Shaping a minibinder against a nuclear pore complex subunit

An arginine projects from a helix of the target, offering both a positive tip for polar partners and a long stem to lie against. The target is a protein annotated as a nuclear pore complex subunit from the Bacteroidota/Chlorobiota group, possibly one domain of it. Every structure here is predicted, and every binding outcome is inferred from those structures without measurement.

Target sequence: MSEPINLEKTKNSPEIILDKGASIFKIAGRSIVEDPKDFYTPIYNWIEDYIKAPLKATNFVFDLEYFNSSSARQIMEIIMLLEKIPATGNKVKVDWLYEEGDEMSKERGDEIKLVSKLDFEIKEYPAEDF

Starting binder, 67 residues: NPSDSEEEAALAAQFKAAVEQGDRDEARRVLREIIRLGSVSDDLLFALFRLFLLYQVKSRRYEAAAQ

Here is the predicted structure of the unmutated complex.
Amino acid sequence: MSEPINLEKTKNSPEIILDKGASIFKIAGRSIVEDPKDFYTPIYNWIEDYIKAPLKATNFVFDLEYFNSSSARQIMEIIMLLEKIPATGNKVKVDWLYEEGDEMSKERGDEIKLVSKLDFEIKEYPAEDF
Amino acid sequence: NPSDSEEEAALAAQFKAAVEQGDRDEARRVLREIIRLGSVSDDLLFALFRLFLLYQVKSRRYEAAAQ
């Protein structure tokens, strides 16, 4: 069993919460890291270990405001790794959240959904008041 | 690398053909192969995603209008 991952977001890196005990699987914020492969490798390894004994149902949440092309490849690889969960007899769903009016994030979710074999839902949430 | 360049060109051609034919499963299969291929640039991969999305949106509009 892997220790939970709980990384606070920064201006250029997303919040990461991967916690089996709490049933929280979340990547949120901005992904403009210098070396996305190095940043995402521990996350990938955590998920690779998790799928050996996953929960009956996994709800994996993305709430990304922005990410560069090399982060996109890493995110798609994570989603393709999660596709191994159904073969264990367990369920997995991806929720791609975007803020109302953020057409860029919605389009990115649509692109990733097309390559995914998972139950993948794109969900809008209300814009913040400013 | 010429052999990587030839493989990349072949996959891109397969992807374009699948998209033009509306073969969603084949387009997805080829795109997933491109993701795993280490020689394809991230920018090209992302551009192929956007083209696929645009074509699928147009196809859905035609199907909806026919109802």

That arginine is target R73. All mutations are in the binder, and each variant is made from and compared with the running best. Initially this is the starting design, which the model cannot place reliably on the target.

Problem 1. What does I35Y do in helix 2, where the isoleucine's contacts are unknown?

Solution. Computed binding goes down. Placement remains uncertain, so no contact explains the drop.

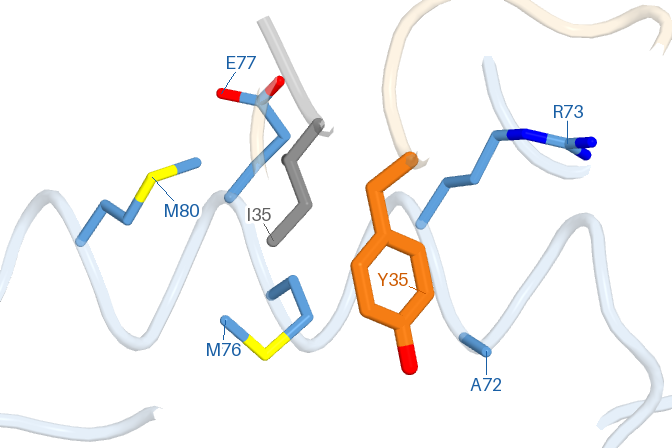
I35Y near target A72, R73, M76, E77 and M80, with the old side chain gray, the new one orange and target residues blue. Only one of the repeated predictions is pictured each time, with dashes for its possible hydrogen bonds; a bond that most other predictions lack is treated as absent in the text.

Problem 2. Binder L45 and R50, in helix 3, have no established partners. How do L45Y and R50D fare together?

Solution. The pair is computed to be unfavorable. There is still no dependable pose, and the added ring and reversed charge cannot be judged separately.

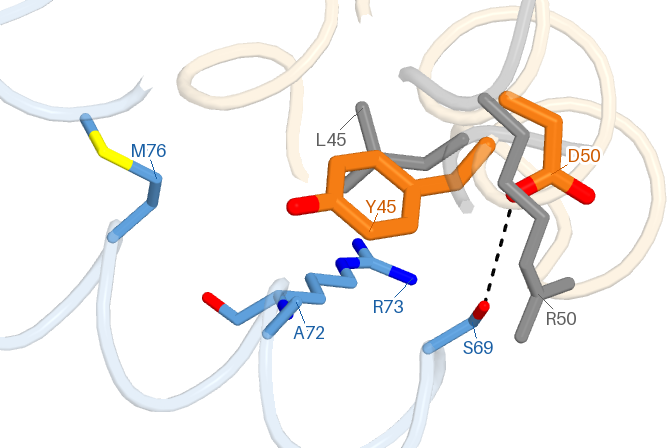
L45Y and R50D near target S69, A72, R73 and M76, with the old binder overlaid on the new pose.

Problem 3. F46M replaces a helix 3 ring, its contacts also unknown, with a flexible chain. What follows?

Solution. Computed binding is about the same, and placement stays unresolved. The mutation is not kept.

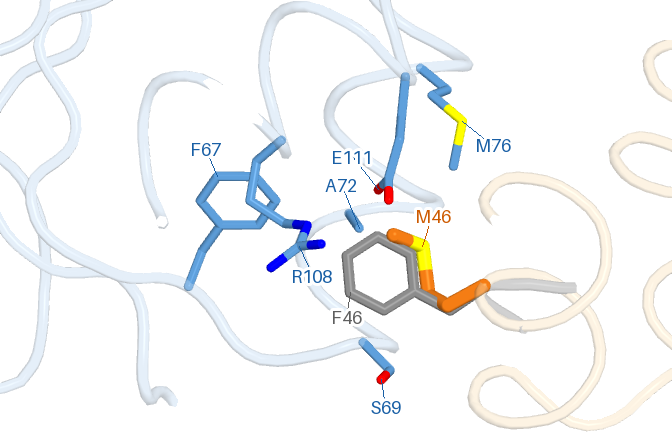
F46M near target F67, S69, A72 and R108.

Problem 4. What if F49D and F52Y make two more helix 3 positions, neither with known partners, more polar?

Solution. This variant is expected to be a weaker binder. Losing hydrophobic surface may matter, but no reliable pose supports that guess.

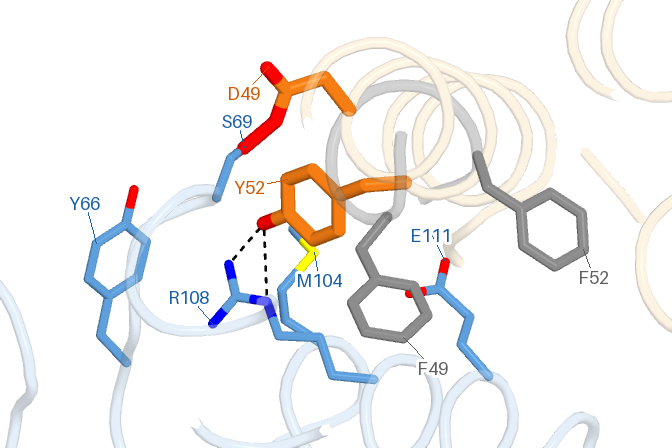
F49D and F52Y near target Y66, M104, R108 and E111, with the old binder overlaid on the new pose.

Problem 5. With binder L45 still unplaced, how does the polar replacement L45Q compare?

Solution. It is less likely to bind, by the model. The pose remains unclear, though the result suggests that this position prefers a nonpolar side chain.

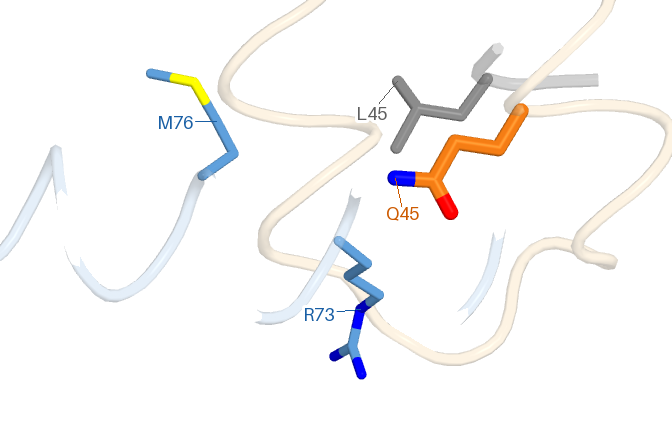
L45Q near target R73 and M76.

Problem 6. I35Y and R36W put aromatic rings at adjacent helix 2 positions whose contacts are undetermined. What is the effect?

Solution. Together they are expected to reduce affinity, with no trustworthy pose to say why. The starting design remains the running best.

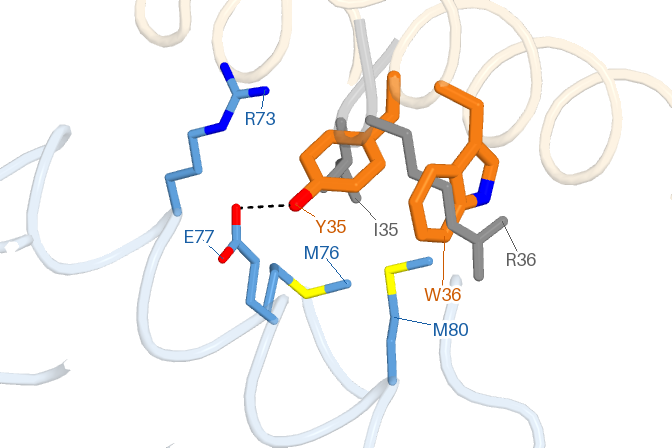
I35Y and R36W near target R73, M76, E77 and M80.

Problem 7. L31I in helix 2 and L53H in helix 3 replace two leucines without known partners. What happens?

Solution. Computed binding goes up, and both mutations enter the running best. The binder now has a well-defined pose, with its I31 against target V115 and its H53 against target D110 and E111. Isoleucine plausibly suits the nonpolar valine, and histidine the acidic patch, but neither can take sole credit.

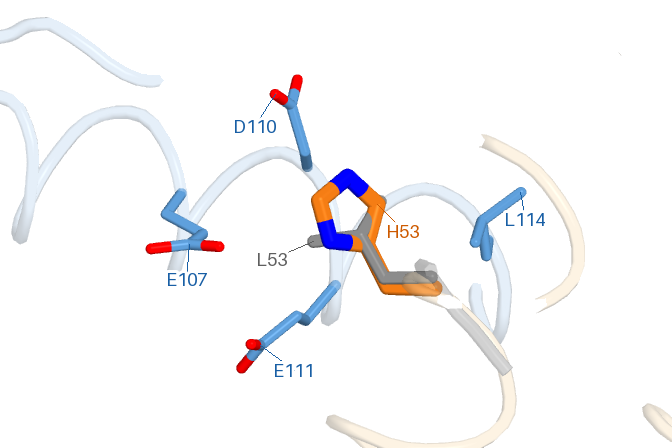
L53H near target E107, D110, E111 and L114.

Problem 8. In helix 3, binder D42 touches target S69 and S70 and forms a salt bridge with target R73, while binder F52 rests on target L114 and V115. What do D42Y and F52L do?

Solution. Computed binding goes down sharply, and the pose becomes uncertain. Losing the salt bridge, shrinking the hydrophobic contact or both could be responsible.

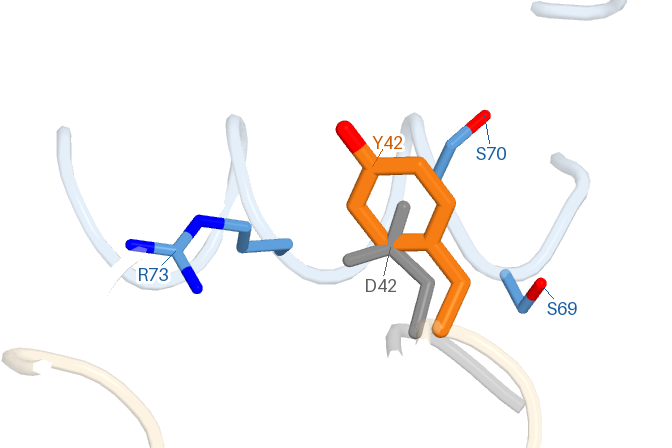
D42Y near target S69, S70 and R73.

Problem 9. Binder L37 in helix 2 makes no lasting target contact, and loop residue S41 only grazes target R73. How do L37D and S41K fare?

Solution. Expected affinity is essentially unchanged, and neither is kept. Binder D37 stays uninvolved and K41 merely brushes the arginine, so both positions are probably peripheral. Binder R32 stops packing against target V115, at no evident net cost.

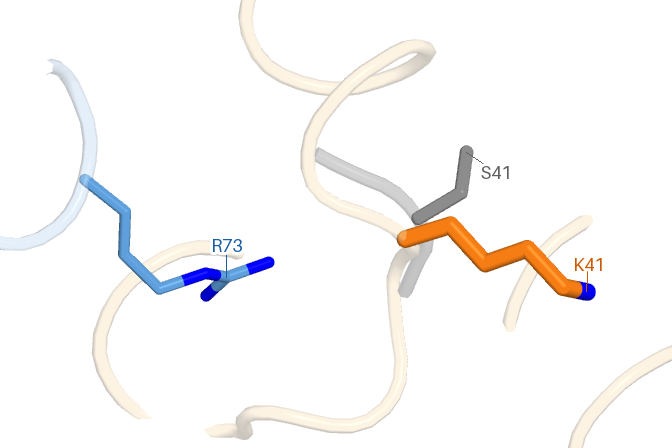
S41K near target R73.

Problem 10. Binder V40 in the loop hydrogen-bonds through its backbone to target R73, and binder L45 lies against the same arginine. What comes of V40W with L45E?

Solution. The variant is much less likely to bind, by the model, and can no longer be placed reliably. Tryptophan may crowd the loop, or glutamate may spoil nonpolar packing despite its complementary charge, which would agree with L45Q.

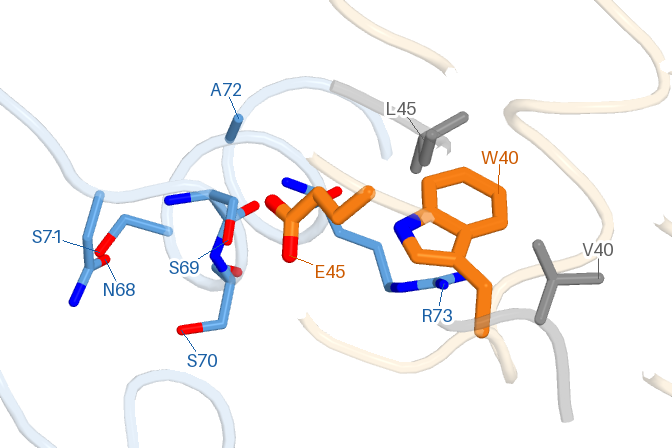
V40W and L45E near target S69, S70, A72 and R73, with the variant overlaid on the earlier design's pose.

Problem 11. Binder V19 in helix 1 has no consistent target partner, while F49 sits against target M76 and V115. What is the effect of V19A and F49M?

Solution. The pair is expected to enhance affinity and is carried forward. Binder M49 keeps both contacts and adds target I112. Elsewhere, binder R28 meets target K117, and binder R50 gains a salt bridge with target E111. Flexible methionine may fit this hydrophobic patch better than a rigid ring, although binder A19, still out of contact, could contribute indirectly.

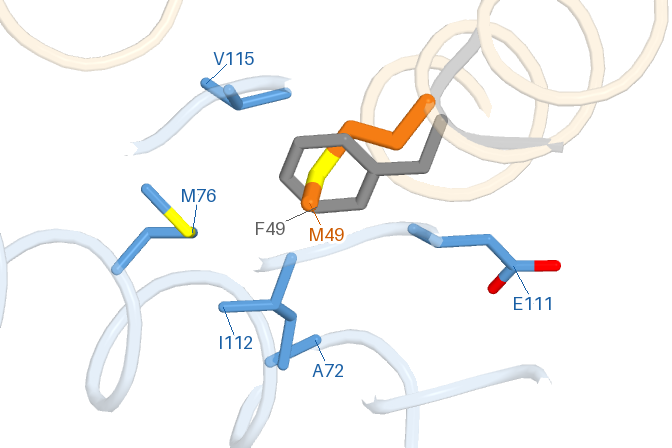
F49M near target M76, I112 and V115.

Problem 12. Binder R28 in helix 2 touches target V115 and K117, and binder M49 touches target M76, I112 and V115. What do R28E and M49F do?

Solution. They are computed to be strongly unfavorable, leaving no dependable pose. Since phenylalanine here allowed a clear pose earlier, the charge reversal is a reasonable suspect, but it is not tested alone.

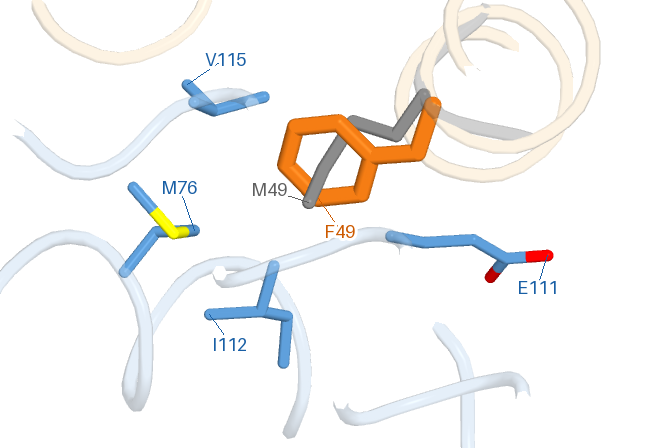
M49F near target M76, E111, I112 and V115.

Problem 13. Binder L45 leans on target R73, and binder F46 nestles among target F67, S69, A72 and R108. How do L45G and F46V compare?

Solution. The variant is expected to be a weaker binder. Its G45 loses contact and its V46 reaches only target S69. Other contacts shift, with binder I35 gaining a backbone hydrogen bond to target R73 as binder V40 loses one. The smaller side chains probably leave gaps, and glycine may loosen the helix.

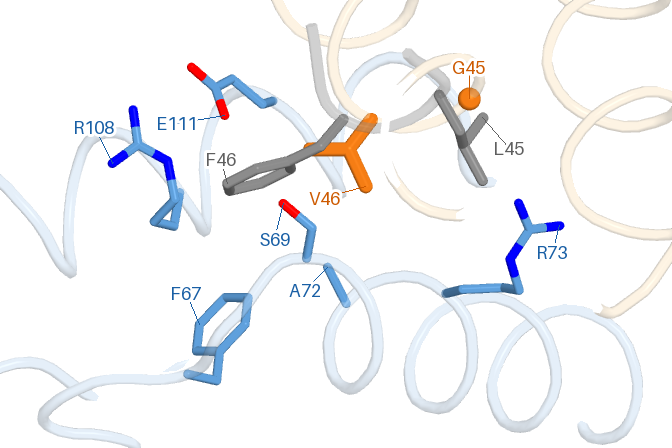
L45G and F46V near target F67, S69, A72, R73 and R108.

Problem 14. Binder R32 in helix 2 lies against target M80 and the like-charged K117, forms a salt bridge with target E83, and hydrogen-bonds to the backbone of target V115. What does R32K do?

Solution. Computed binding goes down steeply. On the target, lysine keeps the M80 contact and the E83 bridge and stays near the charge of K117, but loses the K117 packing and the backbone bond. Among other shifts, binder M49 leaves target V115. Positive charge alone seems insufficient: arginine's branched tip can probably serve several partners at once.

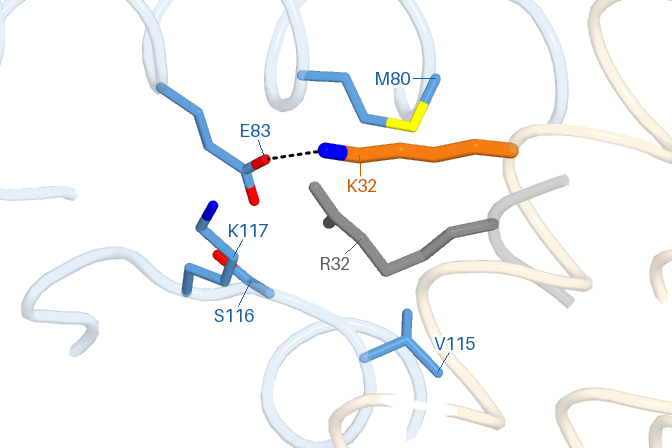
R32K near target M80, E83, V115, S116 and K117.

Problem 15. Binder V40 engages target R73 through its backbone. What happens with V40L?

Solution. The mutation is computed to be favorable and joins the running best. Binder L40 keeps the same hydrogen bond, while binder R36 loses contact with target M80. These contacts do not explain the gain.

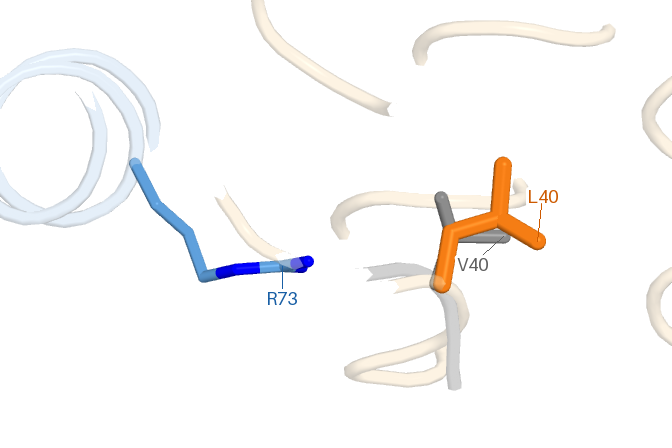
V40L near target R73.

Problem 16. Binder Q56 in helix 3 rests against target L114. How does Q56A fare?

Solution. It is about as likely to bind, by the model, so glutamine stays. Alanine still touches target L114, suggesting that the amide adds little.

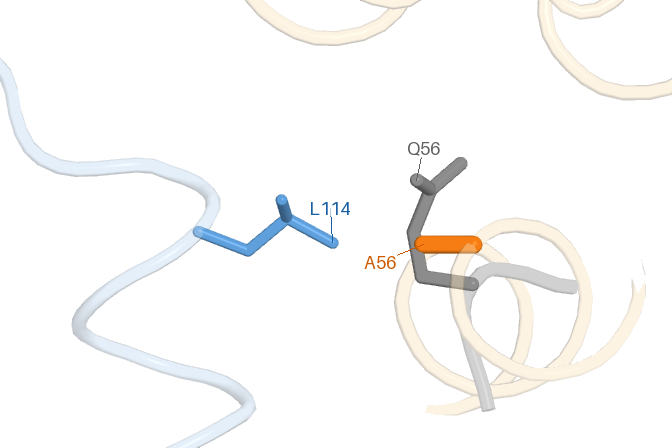
Q56A near target L114.

The overall best is variant 15, carrying V19A, L31I, V40L, F49M and L53H. It has a confidently predicted interface and is expected to be a much stronger binder than the start.

Final binder: NPSDSEEEAALAAQFKAAAEQGDRDEARRVIREIIRLGSLSDDLLFALMRLFHLYQVKSRRYEAAAQ

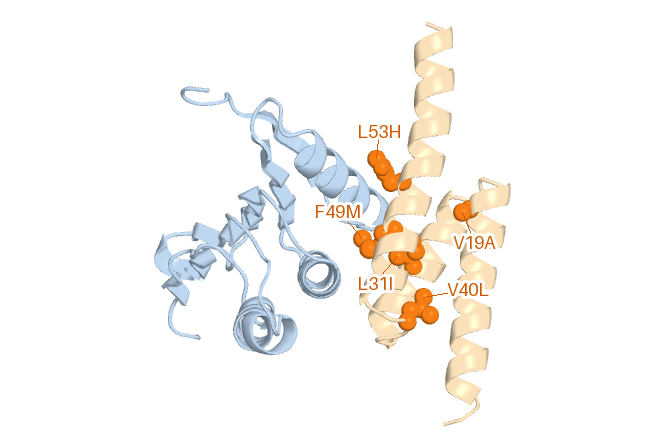
The final complex, with the target pale blue, the binder pale orange and side chains that differ from the start as orange spheres.

The predictions favor two binder helices covering the target's nonpolar patch. Binder I31, I35, M49 and F52 supply hydrophobic side chains for target M76, M80, I112, L114 and V115. At the edges, they favor arginine at binder position 32 for target E83 and the V115 backbone, arginine at 28 near target L114 and V115, and binder R50 and H53 facing the acidic patch of target D110 and E111.

Around target R73, the favored binder offers aspartate at 42, leucines at 40 and 45, backbone hydrogen bonds from loop positions 39 and 40, and a large hydrophobic side chain nearby at 46. The predictions argue against lysine at 32 and glutamine at 45. With less certainty, because the mutations come in pairs, they also discourage acids at 28, 45 or 49, aromatic rings at 40 or 42, and shrinking 45 and 46 together.